# Substitutions in a minibinder against an IrrE N-terminal-like domain-containing protein

The starting design is a helical minibinder of 79 residues that rests its first two helices against an IrrE N-terminal-like domain-containing protein from Actinomycetes. All structures and binding effects described here are computed, and none is measured.

Target sequence: MGGRMMTHAYNRKAATARLSPDPVCARVPESAGEPYSPLERAEQLGLHVRYAELSDSWAWWVPSRRLILLANRLTAVQERCALAHEVEHAHRGDVDCRAVEHPAAHIWGRRQESRADEAAARRLISTAALEAAMRWADSYEEAAQELQVTEHMLRVRLRLHRRDLECLDTLRIAG

Starting design: MKDRKYFSKQLMKIIDKYEDRDDGVPKTLEKILFAVLKENWPKSIKILKKLIDEVEDDEELSKALKKILKEVKETNKNQ

The predicted pose of the binder on its target:
């Protein structure tokens, strides 16, 4: 039985398993017009990035070695998203919840994956870029291609965008 | 006010809930979303009506789509 710590990157589980939205409107830093580079951030965090033959996943975060493994079969867009996701695990200090013998470990694992996806999506896709791509495109595929992300990462970013808009509406009503 | 942002939010919630269906429904929901995003209300109404007919056997989805259709038509009266 193989331990697969790193299928987290692009598990297409149902969105209903995502954690509750943050009740406070989080303003995550957006790039200042320059494209986000997950590789540059990995270097800034002192992470080692290597390629490997990974049959069951796109990427692995190996905390004990400060190591991110990327599958050597990915397209450039898939690699960009997978690396961005794993960098967020590294930044947050996430652990493999499947190795933890605890009744709530599966919930903790989903929470870690959701949080990593959300952080990566915000860094990969600015609000301005998202709005422009969605106005221009006729499909998720076209929008994702324009934004140079996978459709999964685009959907994550859209859920965040919806949550942000709902939070802003609440603040305007309260004000 | 029920505008493009209101309707796109409602549609995205439905899309998220039904994204794992392995038939044509998720793709059709996507088409409705992009019609709404371009404020093409006649196209959004046309596709909504077709989808509602196709998913009558799913009461929860059909009810949600009928609510959206009713609201879009009310917002765009005299179409």
């Amino acid at each position: 039985m193989g331990g697969r710590m790193m299928t987290h990157a692009y598990n297409r589980k149902a969105a209903t398993a995502r954690l509750s939205p943050d009740p406070v409107c989080a303003r995550v830093p957006e790039s200042a017009g320059e494209p986000y580079s997950p590789l540059e951030r990995a270097e800034q965090l002192g992470l080692h990035v290597r390629y490997a033959e990974l049959s069951d996943s796109w990427a692995w975060w190996v905390p004990s070695r400060r190591l991110i493994l990327l599958a050597n079969r990915l397209t450039a867009v898939q690699e960009r998203c997978a690396l961005a996701h794993e960098v967020e695990h590294a930044h947050r200090g996430d652990v493999d919840c499947r190795a933890v013998e605890h009744p709530a470990a599966h919930i903790w694992g989903r929470r870690q994956e959701s949080r990593a996806d959300e952080a990566a999506a915000r860094r990969l896709i600015s609000t301005a870029a998202l709005e422009a791509a969605m106005r221009w495109a006729d499909s998720y595929e076209e929008a994702a291609q324009e934004l140079q992300v996978t459709e999964h990462m685009l959907r994550v970013r859209l859920r965040l965008h919806r949550r942000d808009l709902e939070c802003l509406d609440t603040l305007r009503i309260a004000g | 006010m029920k505008d493009r942002k209101y309707f796109s939010k409602q549609l995205m919630k439905i899309i998220d809930k039904y994204e794992d269906r392995d038939d044509g429904v998720p793709k059709t929901l996507e088409k409705i979303l992009f019609a709404v995003l371009k404020e093409n209300w006649p196209k959004s109404i046309k596709i909504l009506k077709k989808l509602i007919d196709e998913v009558e056997d799913d009461e929860e989805l059909s009810k949600a789509l009928k609510k959206i259709l009713k609201e879009v038509k009310e917002t765009n009266k005299n179409q």

On binder helix 1, Met12 lies against target Leu158 and Ile15 against target Tyr140. Binder Lys9, Lys13, Asp16 and the loop residue Glu19 form salt bridges with target Asp169, Glu166, Arg159/Arg162 and Arg155, respectively. From helix 2, Glu30, Leu33, Phe34 and Leu37 cover target Met134 and the loop from Ala137 to Tyr140, while Lys38 pairs with target Asp138.

Each step makes substitutions in the binder and is compared with the reference, the best design up to that point.

## 1. E19H

E19H ranks better than the starting design and becomes the reference. The binder's loop residue gives up its salt bridge to target Arg155 and lays a histidine ring against that arginine. Elsewhere, binder Met12 gains contact with target Arg162, and binder Lys38 loses a hydrogen bond to the backbone of target Trp136. Added packing may offset the lost charge pair.

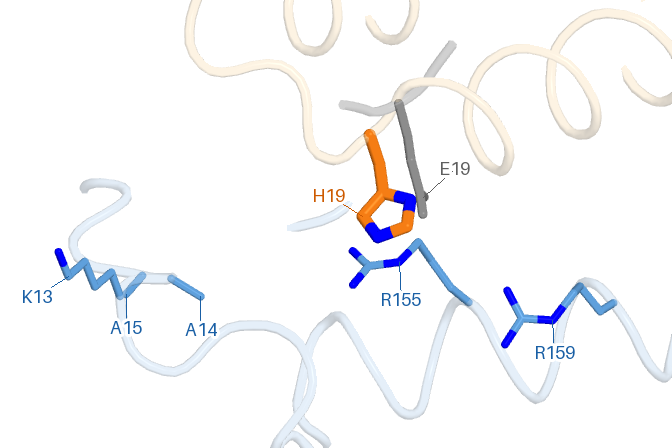
E19H near target Arg155 and Arg159, with the old side chain in gray, the new one in orange and target residues in blue. Here and below, any dashes link polar atoms that lie close in one sampled model; only those that persist from model to model count as bonds in the text.

## 2. I15V + D16G

The calculation strongly disfavors I15V + D16G, and no reliable complex emerges. In the reference, binder Ile15 touches target Tyr140, and binder Asp16 pairs with target Arg159 and Arg162. Valine is shorter, while glycine removes a side chain altogether and tends to destabilize helices. Either could loosen helix 1, and neither is kept.

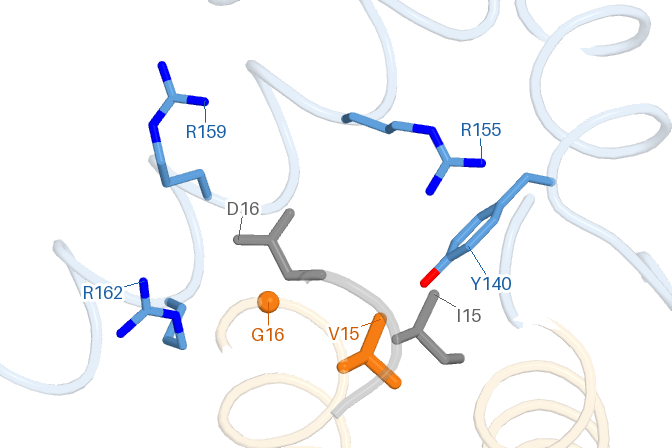
I15V + D16G with target Tyr140, Arg155, Arg159 and Arg162.

## 3. K13M + I15V

K13M + I15V is predicted to diminish binding and is dropped. Binder Met13 rests on target Arg162 but cannot form the lysine's salt bridge to target Glu166. Binder Val15 still reaches target Tyr140. Since valine allows a defined complex here, glycine is the likelier cause of the larger setback in step 2.

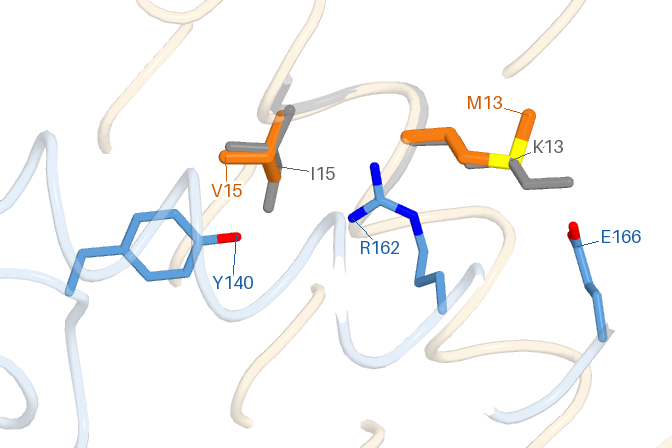
K13M + I15V with target Tyr140, Arg162 and Glu166.

## 4. M12R

M12R ranks far worse, with no dependable binding geometry. Binder Met12, on helix 1, normally nestles against target Leu158 and Arg162. Arginine would probably force a positive charge against a hydrophobic side chain and beside another positive charge. The reference keeps methionine.

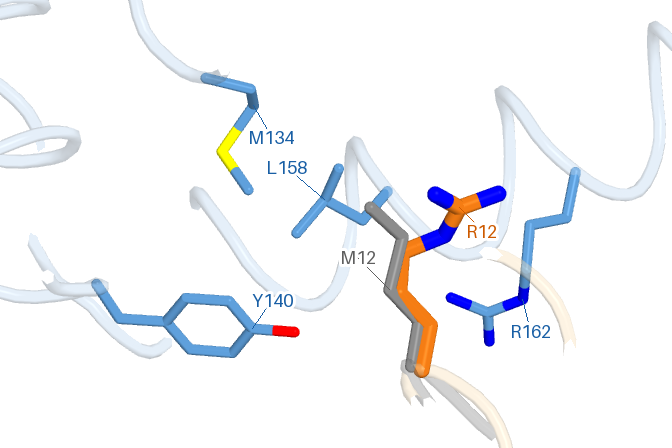
M12R overlaid on the earlier design's pose, with target Met134, Tyr140, Leu158 and Arg162.

## 5. L33I + F34Y

L33I + F34Y is heavily disfavored, and the binder cannot be placed with confidence. On reference helix 2, Leu33 contacts target Tyr140, and Phe34 spans target Met134 and Ala137 through Tyr140. The tyrosine hydroxyl may find no room against this loop, or isoleucine's branching may disturb the helix. Both are discarded.

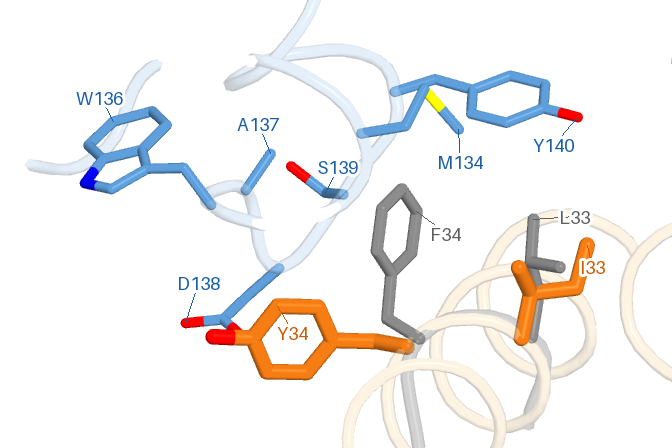
L33I + F34Y overlaid on the earlier design's pose, with target Met134 and Trp136 through Tyr140.

## 6. K5S + L37F

Predicted to boost binding, K5S + L37F becomes the new reference. Binder Leu37 only grazed target Met134, whereas Phe37 lies against both Met134 and Arg135 and hydrogen-bonds to the latter through its backbone. Binder Ser5 just brushes target Leu165, where lysine had no lasting contact.

Nearby, binder Leu33 shifts from target Tyr140 to Met134, binder Ile15 leaves Tyr140, and binder Lys9 gains target Leu165. The larger ring plausibly fills space that leucine left open, although the two substitutions are not tested separately.

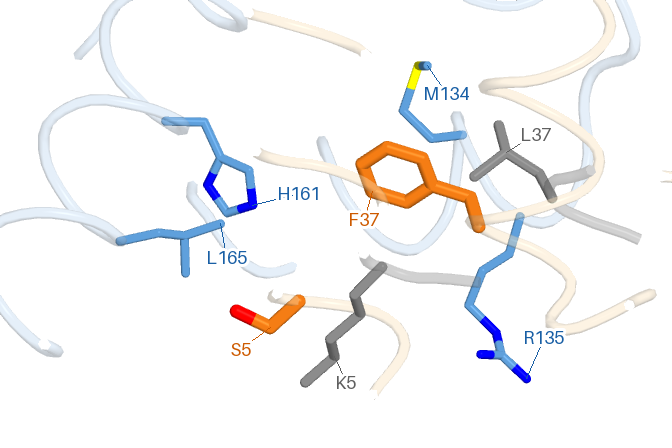
K5S + L37F with target Met134, Arg135, His161 and Leu165.

## 7. E30Y + F37S

E30Y + F37S ranks far below the reference and yields no trustworthy pose. Serine removes the ring that binder position 37 places on target Met134 and Arg135. Tyrosine adds bulk where binder Glu30 touches target Tyr140 and hydrogen-bonds to its backbone. Helix 2 may thus be disturbed at two sites, and the pair is not retained.

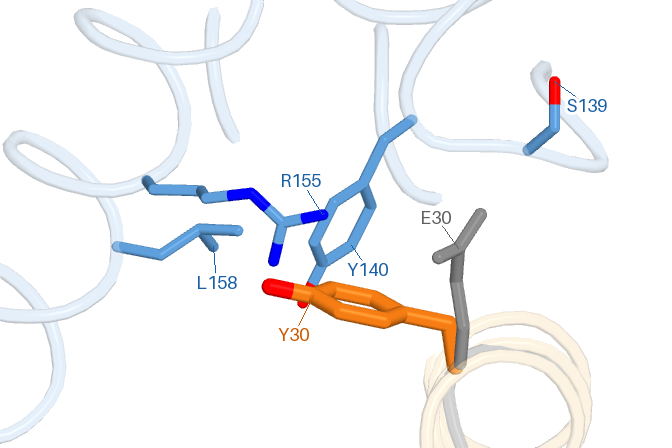
E30Y overlaid on the earlier design's pose, with target Ser139, Tyr140, Arg155 and Leu158.

## 8. F37E + K73R

A large loss of binding is predicted for F37E + K73R, whose placement on the target is uncertain. Binder Lys73, on helix 4, has no persistent target contact, and arginine preserves its charge, so suspicion falls on position 37. Glutamate might be expected to pair with target Arg135, but it is a poor replacement for a ring against target Met134. The reference stands.

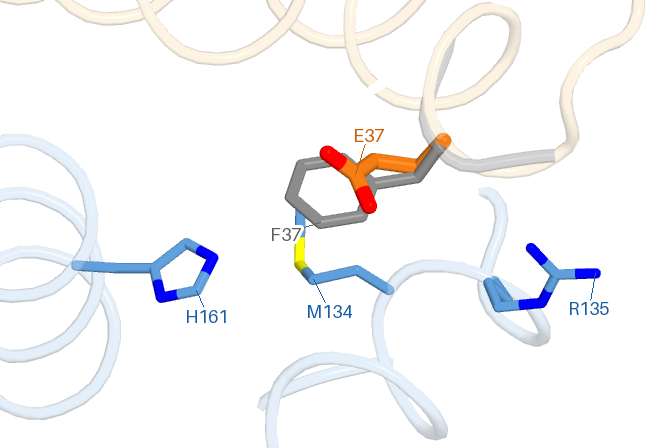
F37E overlaid on the earlier design's pose, with target Met134, Arg135 and His161.

## 9. M12F + L33I

M12F + L33I ranks about level with the reference and is not adopted. Binder Phe12 meets target Leu158 and Arg162 as methionine does, suggesting that this site accepts nonpolar side chains of different shapes. Binder Ile33 leaves target Met134 and only skims Tyr140. Its tolerance here points toward F34Y as the problem in step 5, though the surrounding sequence differs.

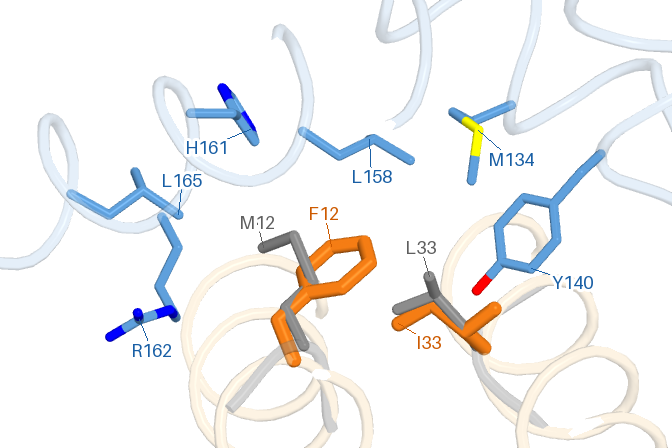
M12F + L33I with target Met134, Tyr140, Leu158, His161, Arg162 and Leu165.

## 10. H19E + F34L

The calculation favors H19E + F34L, and both are carried forward. Binder His19 has no stable target contact in the outgoing reference, and the restored glutamate pairs with target Arg159. Binder Leu34 keeps the phenylalanine's contacts with target Met134, Ala137, Asp138 and Ser139 but lets go of Tyr140 and Ala143.

New salt bridges also join binder Asp16 to target Arg18 and binder Lys27 to target Glu151. The smaller leucine may let the helices settle differently, but its share cannot be separated from that of the reversal at position 19.

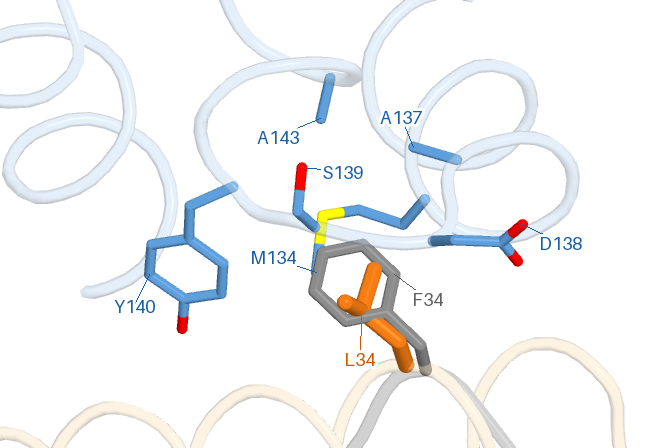
F34L with target Met134, Ala137 through Tyr140, and Ala143.

## 11. D16E + E30D

D16E + E30D leaves predicted binding essentially unchanged, so the reference is retained. The longer binder Glu16 trades salt bridges with target Arg18 and Arg159 for one with Arg162. Binder Asp30 preserves the glutamate's contact with target Tyr140 and its salt bridge to Arg155, but sits near the like-charged target Glu151. Binder Lys27 loses its pairing with Glu151 while binder Lys13 regains target Glu166, so the exchanges may roughly cancel.

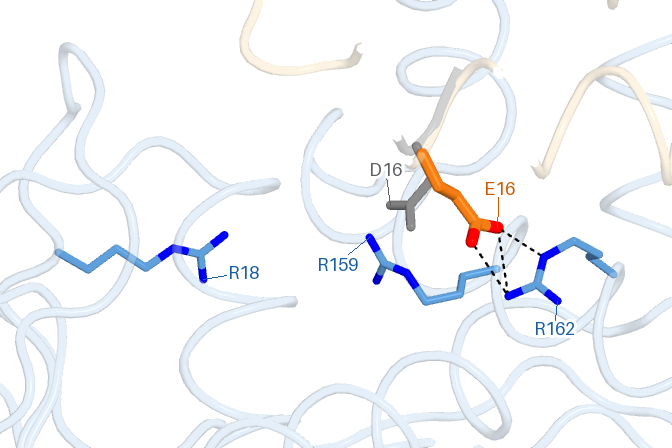
D16E with target Arg18, Arg159 and Arg162.

## 12. K9N + E30L

K9N + E30L ranks much worse and is set aside. Binder Asn9 still touches target Arg162 but lacks the lysine's contact with Leu165 and salt bridge to Asp169. Binder Leu30 stays on target Tyr140 but cannot pair with Arg155, and the link from binder Lys27 to target Glu151 disappears. New salt bridges from binder Lys13 and Asp16 apparently do not compensate for losses on both helices.

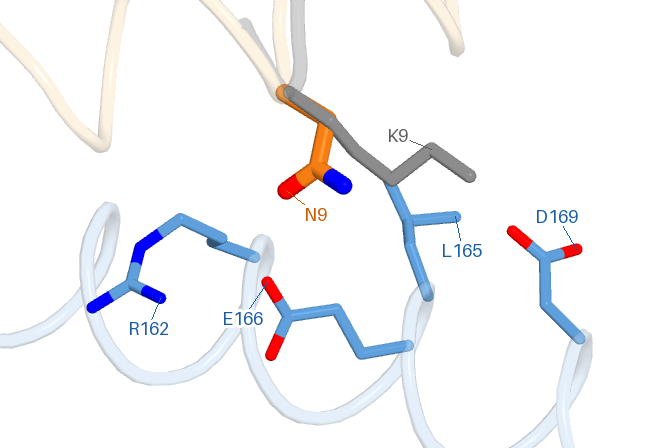
K9N with target Arg162, Leu165, Glu166 and Asp169.

## 13. D16N

D16N makes no appreciable difference to the ranking and is not taken up. Binder Asn16 remains against target Arg159, but the salt bridges to Arg18 and Arg159 and the backbone hydrogen bond to Arg18 are gone. This single substitution suggests that the charge at position 16 contributes little, perhaps because water competes for these arginines.

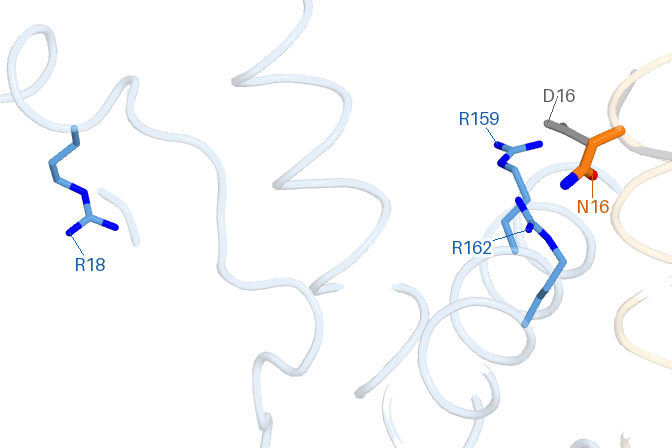
D16N with target Arg18, Arg159 and Arg162.

## 14. D20L + K27P

The calculation weighs heavily against D20L + K27P, finding no convincing docked arrangement. Binder Asp20 is a loop residue without a regular target partner, whereas binder Lys27, on helix 2, pairs with target Glu151. Proline removes that charge and may distort the helix, although leucine could also upset the loop. Neither enters the reference.

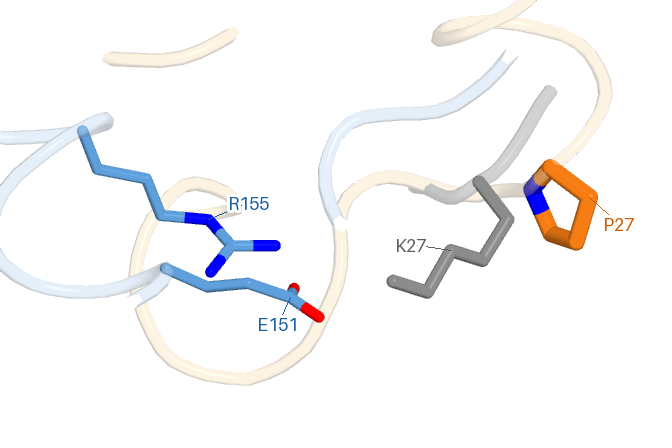
K27P overlaid on the earlier design's pose, with target Glu151 and Arg155.

## 15. E19N + E30G

E19N + E30G is predicted to diminish binding sharply and is rejected. Binder Asn19 loses the salt bridge to target Arg159 and makes only glancing contact with Arg155. Binder Gly30 loses the salt bridge to Arg155 and most of the contact with target Tyr140. The charge pairs from binder Asp16 to target Arg18 and binder Lys27 to target Glu151 also lapse. Because uncharged histidine served at position 19 earlier, glycine at position 30 seems the likelier liability.

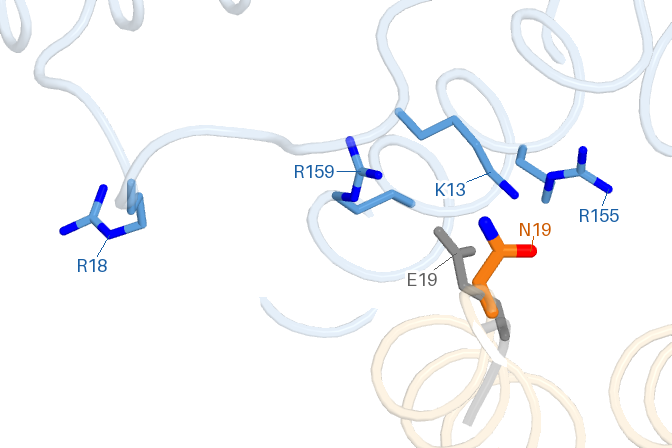
E19N with target Lys13, Arg18, Arg155 and Arg159.

## 16. D16V

D16V is neither favored nor disfavored, and the reference stays. Like asparagine, binder Val16 rests on target Arg159 while giving up the polar links to Arg18 and Arg159. A side chain that can lie along the arginine appears sufficient here.

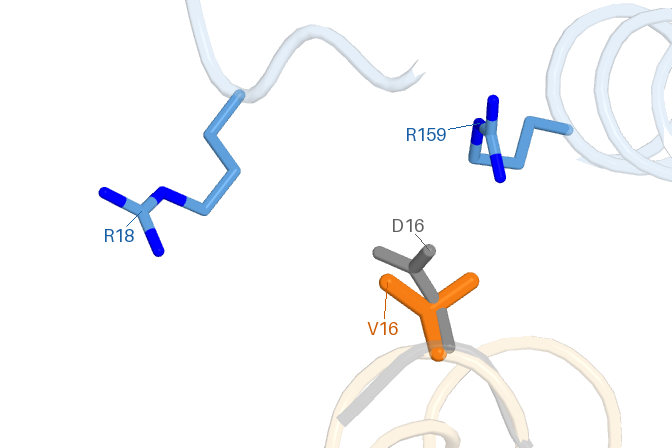
D16V with target Arg18 and Arg159.

## The final design and what the target wants

The best design overall is the reference from step 10. It ranks far better than the start and has a confidently predicted interface. It carries K5S + F34L + L37F, with position 19 returned to glutamate.

Final design: MKDRSYFSKQLMKIIDKYEDRDDGVPKTLEKILLAVFKENWPKSIKILKKLIDEVEDDEELSKALKKILKEVKETNKNQ

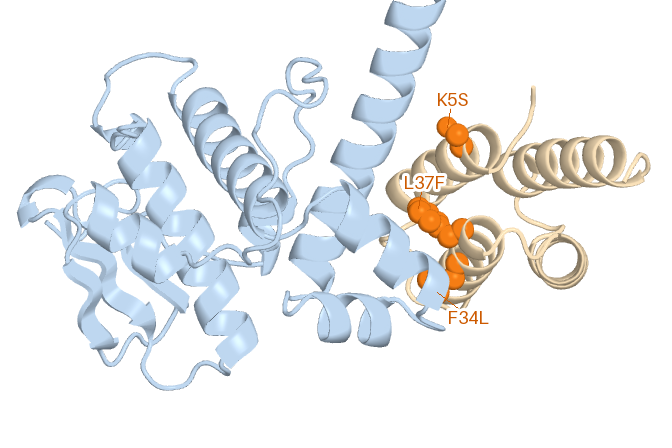
The whole final complex, with the target in pale blue, the binder in pale orange and side chains that differ from the start as orange spheres.

The predictions favor a nonpolar core contributed by both binder helices. Position 12 takes methionine or phenylalanine against target Leu158 and Arg162. Position 37 does best with phenylalanine over target Met134 and Arg135, and position 34 with leucine against the target loop at Ala137 to Ser139. Position 33 accepts leucine or isoleucine beside them.

Around this core, the calculations favor an acidic residue at binder position 30, between target Tyr140 and Arg155, and lysines at positions 9 and 27, facing target Asp169 and Glu151. These preferences, like those at positions 33, 34 and 37, are inferred from paired substitutions. Not every salt bridge matters: binder position 16 accepts asparagine or valine, and position 19 appears in improved designs as both histidine and glutamate.

The clearest thing to avoid is arginine at binder position 12. The predictions also argue, with less certainty about individual causes, against serine or glutamate at 37, tyrosine at 34, uncharged residues at 30, and glycine or proline within the contacting helices.